# Side-chain preferences of a minibinder against the ATP synthase epsilon chain

The target was the epsilon chain of a Planctomycetota ATP synthase, a small subunit of the enzyme's central stalk. The site comprised several strands and neighbouring loops, faced by two helices of a 69-residue minibinder.

Target sequence: MRVERAARFPLRFAPQSCGKGRVTKANTMSFTCAIVTPSDAILDTPASYASFEAWDGQQGVASGASAFLTKLGTGVVTVQTDGGASRVFVLDGGFAQMDGSRLTLLTEKAMEASGIDITAAERELADANAKVLGSGDRATTLDERAAIERAQRLARAKIMAAQAARK

Starting binder: SEERRERERIIEEIIELLARMLRKIIKKIKDSNDDKDRMKYLSLLLMVLILLFEVFGIAAEEEAEEDDD

Co-folded model of the target and the binder:
């Protein structure tokens, strides 16, 4: 049952730069960080650090992290690439899986901060806030409340990410 | 044990999310007319399937282990 079919595409495929020629322990290793939607892999790059919003709070991943699996909430994802760039995304749900060398964030909906229109995001927040105020005096289902709260969180995350990108 | 039940619920939710993503990717493969896009979606499908099998493996380990933390 140890059938290993090393997937060549686009997952963990390692042509071997396996020569760890350094005499010291490798303490500055990178991992691959990927952000994947049903439409596209919007990120797939070597990274030194990634931060994301798990369902139970913000978490960070550095090279050498143990394997893990967790559910994502709605929030900002920051990835520090090996090329020195810091890339910021907003993810709306999903999950994160780390296999020791590759962190994969799978989500149904993601966007990069550089493409976010902060004015539109502020309107989204205002619209969501208005739904809370208007709906609060009517019978609102738990599903409707959850959807409104998710929209608020998403809009706030977009504003935060866009502000970080505009500096 | 309540902690284990919470982890089991989270794992179930992740499996459901992966299943939804698989269905969406499969639909995109079926609807695709471009070989380049189809290859992209097939790559995504494979990635999600591998992750789904890894999640099933974790679920099986959680069920088999009765260790206290």
């Amino acid at each position: 049952m140890r059938v290993e079919r090393a997937a060549r595409f686009p997952l963990r495929f390692a042509p071997q730069s396996c020569g760890k020629g350094r005499v010291t322990k490798a303490n500055t290793m990178s991992f691959t960080c990927a952000i994947v939607t049903p439409s596209d892999a919007i990120l797939d790059t070597p990274a030194s650090y990634a931060s994301f919003e798990a369902w139970d709070g913000q978490q960070g991943v550095a090279s050498g992290a143990s394997a893990f699996l967790t559910k994502l909430g709605t929030g900002v994802v920051t990835v520090q690439t090996d090329g020195g760039a810091s890339r910021v995304f907003v993810l709306d749900g999903g999950f994160a899986q780390m296999d020791g060398s590759r962190l994969t964030l799978l989500t149904e909906k993601a966007m990069e901060a550089s493409g976010i229109d902060i004015t539109a995001a502020e309107r989204e927040l205002a619209d969501a806030n208005a739904k809370v105020l208007g709906s609060g005096d009517r019978a609102t289902t738990l599903d409707e409340r959850a959807a409104i709260e998710r929209a608020q969180r998403l809009a706030r995350a977009k504003i935060m990410a866009a502000q970080a990108a505009r500096k | 044990s309540e902690e284990r039940r919470e982890r089991e619920r989270i794992i179930e939710e992740i499996i459901e999310l992966l299943a939804r993503m698989l269905r969406k990717i499969i639909k995109k493969i079926k609807d695709s007319n471009d070989d380049k896009d189809r290859m992209k979606y097939l790559s995504l499908l494979l990635m999600v399937l591998i992750l789904l099998f890894e999640v099933f493996g974790i679920a099986a380990e959680e069920e088999a282990e009765e260790d206290d933390d």

All structures and outcomes were computed, and none was confirmed by experiment.

## 1. Candidate p.Lys24Tyr

Assessment of p.Lys24Tyr predicted far poorer binding than for the starting design. Lys24, in the binder's first helix, had rested against target Pro38 and formed a salt bridge with Glu108. Tyrosine cannot supply that positive charge, a plausible cause, although the candidate yielded no reliable pose.

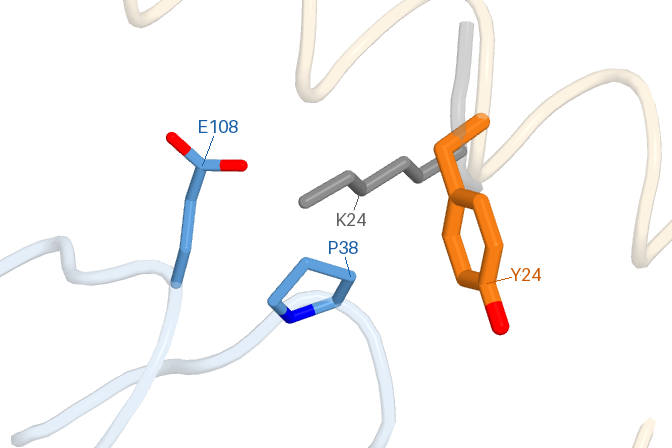
Substitution p.Lys24Tyr overlaid on the earlier pose near Pro38 and Glu108, with the old side chain gray, the new one orange and target residues blue. Each close-up shows one of several predicted models, with close polar atoms joined by dashes; some don't hold up in repeat predictions, and the text doesn't count them.

## 2. Candidate p.Leu44Ala

With p.Leu44Ala installed, the binder was predicted to be far inferior. Leu44, in the second helix, had lain against target Asp40. The candidate could not be placed with confidence, but alanine probably left too little side chain to cover this loop edge.

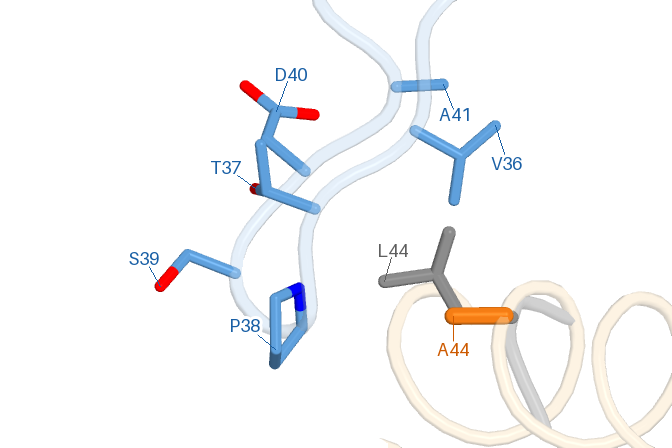
Substitution p.Leu44Ala overlaid on the earlier pose beside target Val36 to Ala41.

## 3. Candidate p.Arg20Phe with p.Leu44Gln

For p.Arg20Phe with p.Leu44Gln, predicted affinity worsened greatly, and the binding mode became uncertain. Phenylalanine removed the first-helix charge that had paired with target Glu108, while glutamine made the side chain facing Asp40 polar. Either change, or both, could have been responsible.

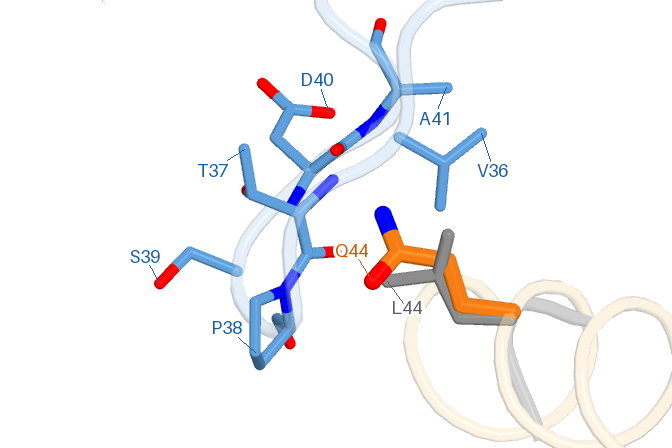
Substitution p.Leu44Gln overlaid on the earlier pose beside target Val36 to Ala41.

## 4. Candidate p.Leu18Ile with p.Lys28Leu

The candidate carrying p.Leu18Ile and p.Lys28Leu was computed to bind about as strongly as the best design so far. In the first helix, Leu18 had met target Phe95, whereas isoleucine only grazed Leu106. Leucine at position 28 kept the lysine's contact with Ser39 but lost Pro38. Both positions appeared tolerant, and neither substitution was retained.

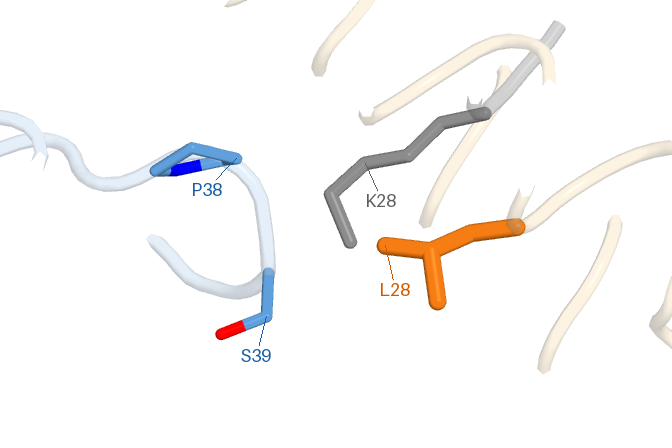
Substitution p.Lys28Leu near target Pro38 and Ser39.

## 5. Candidate p.Glu6Asp

Against the best design so far, p.Glu6Asp was predicted to be roughly equivalent and was not kept. Glu6, early in the first helix, had touched target Trp55, while the shorter aspartate made no consistent contact. That peripheral contact seemed to contribute little.

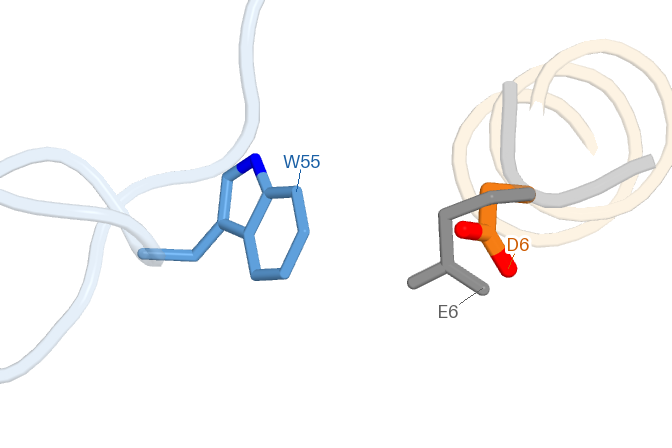
Substitution p.Glu6Asp near target Trp55.

## 6. Candidate p.Glu13Lys

Were p.Glu13Lys adopted, the target would be expected to be held more weakly. Glu13, in the first helix, had formed a salt bridge with target Lys71. The new lysine still lay against Lys71, so attraction had presumably given way to repulsion.

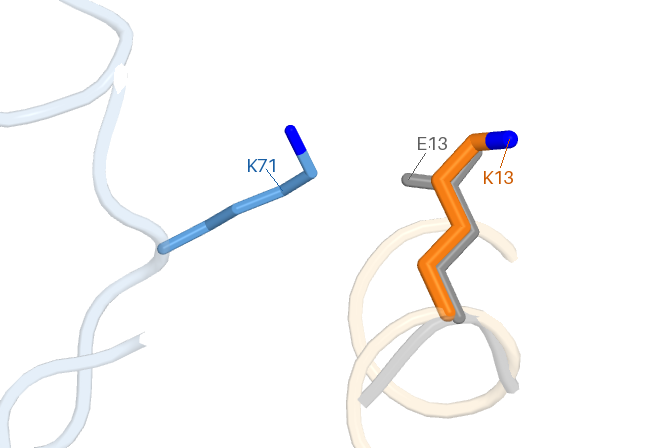
Substitution p.Glu13Lys near target Lys71, with the old binder overlaid on the new pose.

## 7. Candidate p.Glu13Arg

Modelling of p.Glu13Arg suggested far poorer binding. Arginine likewise replaced the salt-bridging glutamate with a positive charge, and no dependable pose emerged. Both results pointed to a clash of charges with target Lys71, though contacts could not explain why arginine fared worse.

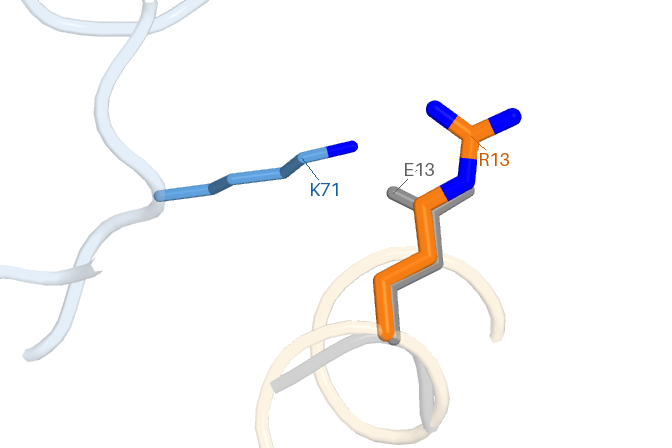
Substitution p.Glu13Arg overlaid on the earlier pose near target Lys71.

## 8. Candidate p.Leu51Phe

With p.Leu51Phe in place, the binder was predicted to be about equivalent. Leu51, in the second helix, had rested on target Phe95, Gln97 and Leu106. Phenylalanine kept these contacts and reached Thr104, so the strands apparently accommodated extra bulk without rewarding it. Leucine was retained.

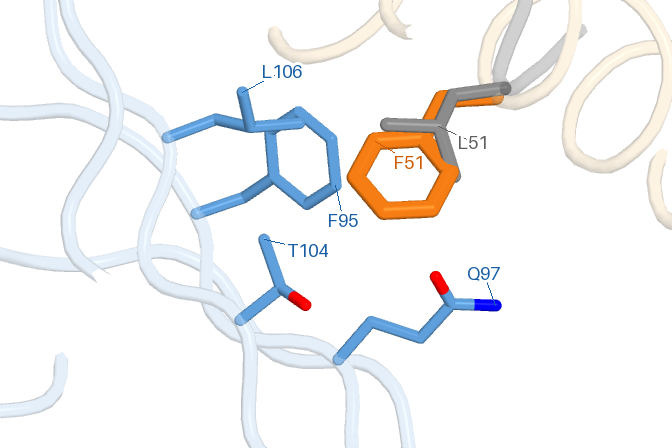
Substitution p.Leu51Phe among target Phe95, Gln97, Thr104 and Leu106, with the old binder overlaid on the new pose.

## 9. Candidate p.Tyr41Thr

After p.Tyr41Thr, predicted affinity worsened. Tyr41, in the second helix, had leaned on target Ser39, but threonine made no lasting contact. Binder Lys28 also left Pro38 and Ser39, and Lys40 lost its hydrogen bond to the Ser39 backbone, although Leu44 gained Pro38. The ring may have steadied its neighbours against this loop.

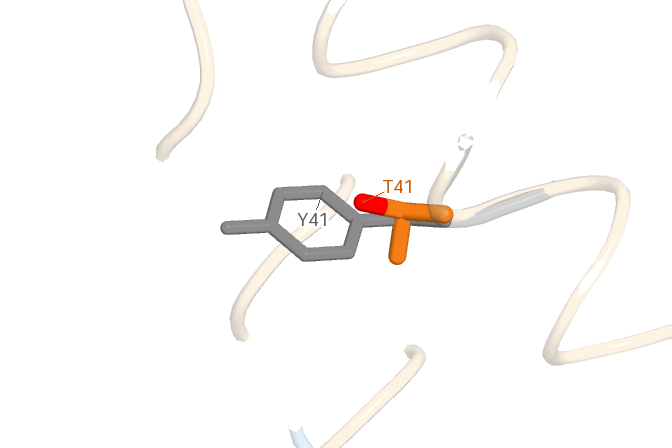
Substitution p.Tyr41Thr, with the old binder overlaid on the new pose and no target residue close enough to draw.

## 10. Candidate p.Ile14Ala

The p.Ile14Ala candidate was computed to bind more strongly than the starting design and became the best design so far. Ile14, in the first helix, had contacted target Leu69, Lys71 and Phe95, whereas alanine touched only Phe95. The binder shifted, bringing Ile10 onto Leu69 and both Leu17 and Leu18 onto Leu106, while Met21 left Thr107 and Leu51 left Phe95. The smaller side chain probably let the helix settle more favourably on this hydrophobic patch.

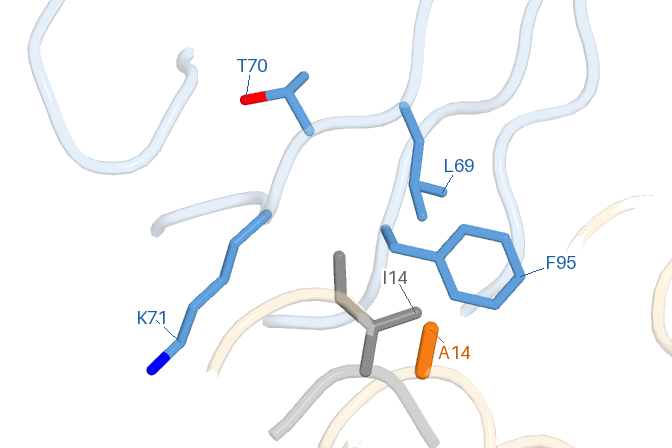
Substitution p.Ile14Ala near target Leu69, Thr70, Lys71 and Phe95.

## 11. Candidate p.Leu44Ile

Compared with the best design so far, p.Leu44Ile gave weaker predicted binding. Binder Leu44 now spanned target Ser39, Asp40 and Ala41, but isoleucine reached only Asp40. Because these isomers differ in where they branch, shape seemed to matter beyond hydrophobicity.

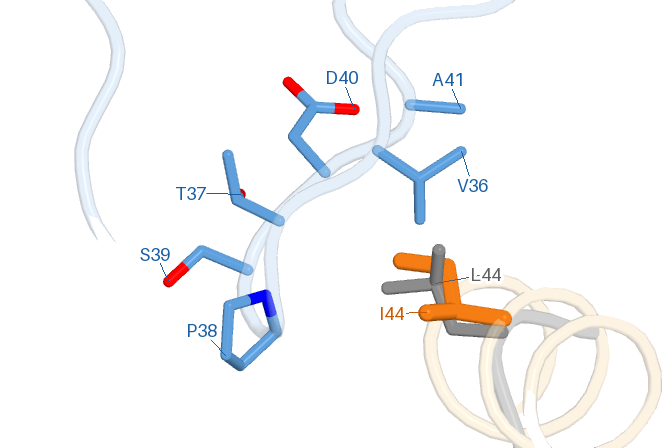
Substitution p.Leu44Ile beside target Val36 to Ala41, with the old binder overlaid on the new pose.

## 12. Candidate p.Glu54Lys

Adopting p.Glu54Lys was predicted to tighten the hold on the target, and the substitution was carried forward. Glu54, in the second helix, had hydrogen-bonded to target Gln97 but sat near the similarly charged Asp99. Lysine gave up that hydrogen bond and formed a salt bridge with Asp99. Turning repulsion into attraction probably outweighed the loss.

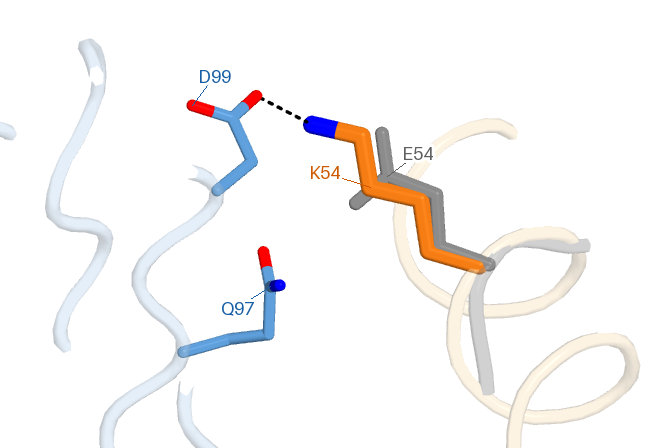
Substitution p.Glu54Lys near target Gln97 and Asp99, with the old binder overlaid on the new pose.

## 13. Candidate p.Leu18Met with p.Leu51Val

Assessment of p.Leu18Met with p.Leu51Val predicted better binding, and both were kept. Methionine preserved the leucine's contact with target Leu106, while valine added Leu106 to the existing contacts of position 51, Gln97 and Thr104. Elsewhere, binder Met21 regained Thr107 and Leu44 lost Pro38. The helices may have fitted better around Leu106, but neither substitution could be credited alone.

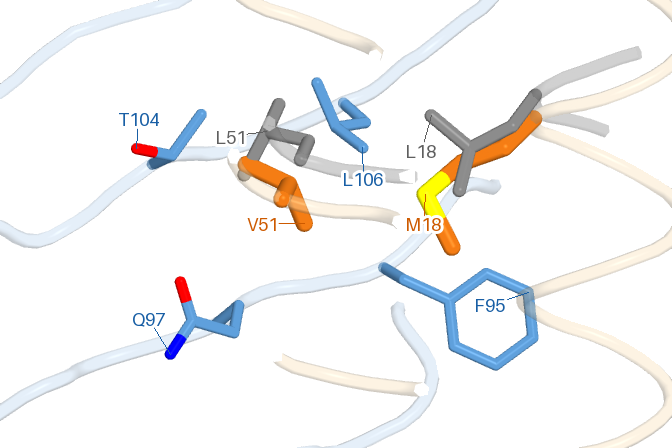
Substitutions p.Leu18Met and p.Leu51Val near target Phe95, Gln97, Thr104 and Leu106.

## 14. Candidate p.Glu13Gln with p.Leu17Met

With p.Glu13Gln and p.Leu17Met installed, the binder was expected to be about equivalent, and neither was adopted. Glutamine stayed on target Phe95 and exchanged the Lys71 salt bridge for a hydrogen bond. Methionine, in the same helix, kept Gly94, Phe95 and Leu106 but lost Glu108. Unless the changes offset each other, a neutral polar partner apparently sufficed for Lys71.

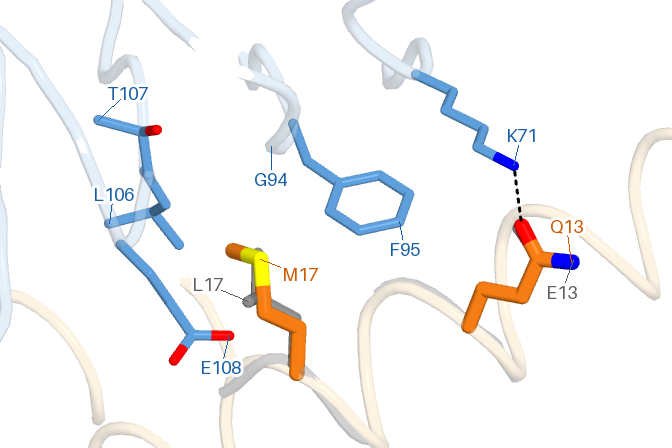
Substitutions p.Glu13Gln and p.Leu17Met near target Lys71, Gly94, Phe95 and Leu106 to Glu108.

## 15. Candidate p.Leu44Tyr

For p.Leu44Tyr, predicted affinity declined. Like leucine, tyrosine covered target Ser39, Asp40 and Ala41, and it added a hydrogen bond to the Ala41 backbone. However, binder Lys40 lost its bond to the Ser39 backbone, and Met47 left Ala41. The ring may have displaced its neighbours, again suggesting that this position suited leucine's particular size and shape.

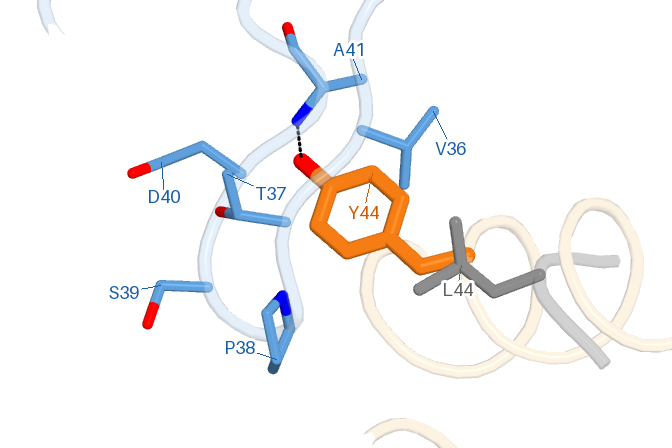
Substitution p.Leu44Tyr beside target Val36 to Ala41.

## 16. Candidate p.Glu6Ala

The p.Glu6Ala candidate was computed to bind about as strongly as the best design so far and was not kept. Binder Glu6 had only brushed target Trp55, and alanine made no persistent contact. As with aspartate, the position appeared dispensable.

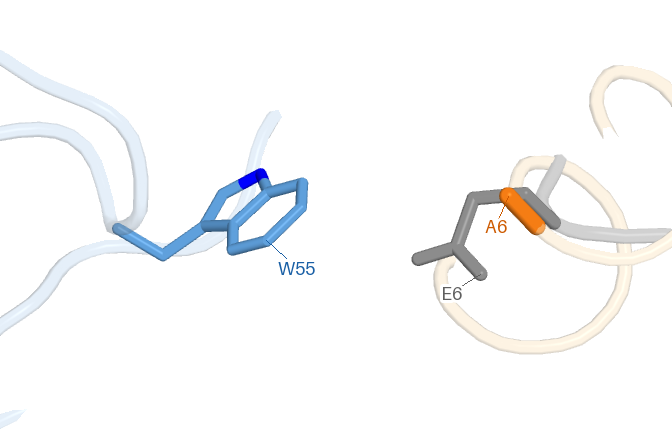
Substitution p.Glu6Ala near target Trp55.

## The resulting design and what the target favoured

The best design overall was candidate 13, combining p.Ile14Ala, p.Leu18Met, p.Leu51Val and p.Glu54Lys. Its interface was modelled with confidence, and its predicted binding was far better than that of the starting design.

Final binder: SEERRERERIIEEAIELMARMLRKIIKKIKDSNDDKDRMKYLSLLLMVLIVLFKVFGIAAEEEAEEDDD

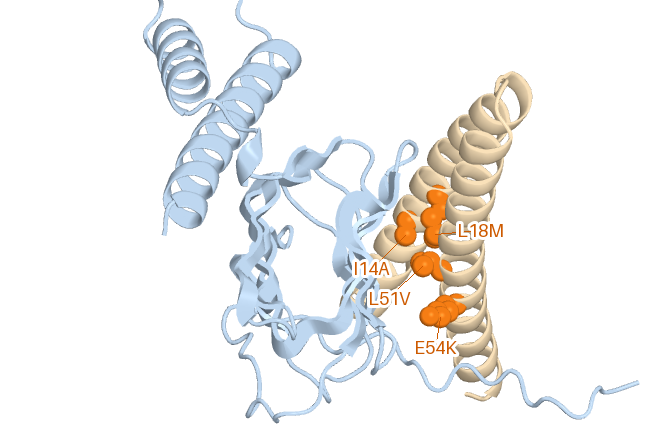
The final complex, with the target pale blue, the binder pale orange and side chains differing from the start shown as orange spheres.

The predictions favoured a closely fitted nonpolar surface over target Leu69, Phe95 and Leu106. Binder Ile10, Leu17, Met21 and Val55 contributed to it, alongside a small alanine at position 14 and the Met18 and Val51 pair. Along target Ser39 to Ala41, they favoured leucine at binder position 44 and tyrosine at 41, with Lys40 bonding to the backbone.

Around this core, the predictions favoured complementary polar side chains: lysine at binder position 54 for target Asp99, glutamate or perhaps glutamine at 13 for Lys71, and Lys24 and probably Arg20 for Glu108. Positions 6 and 28 appeared permissive. The changes to avoid were placing like charges together, replacing Lys24 with tyrosine, shrinking Tyr41, and altering the size or branching of Leu44.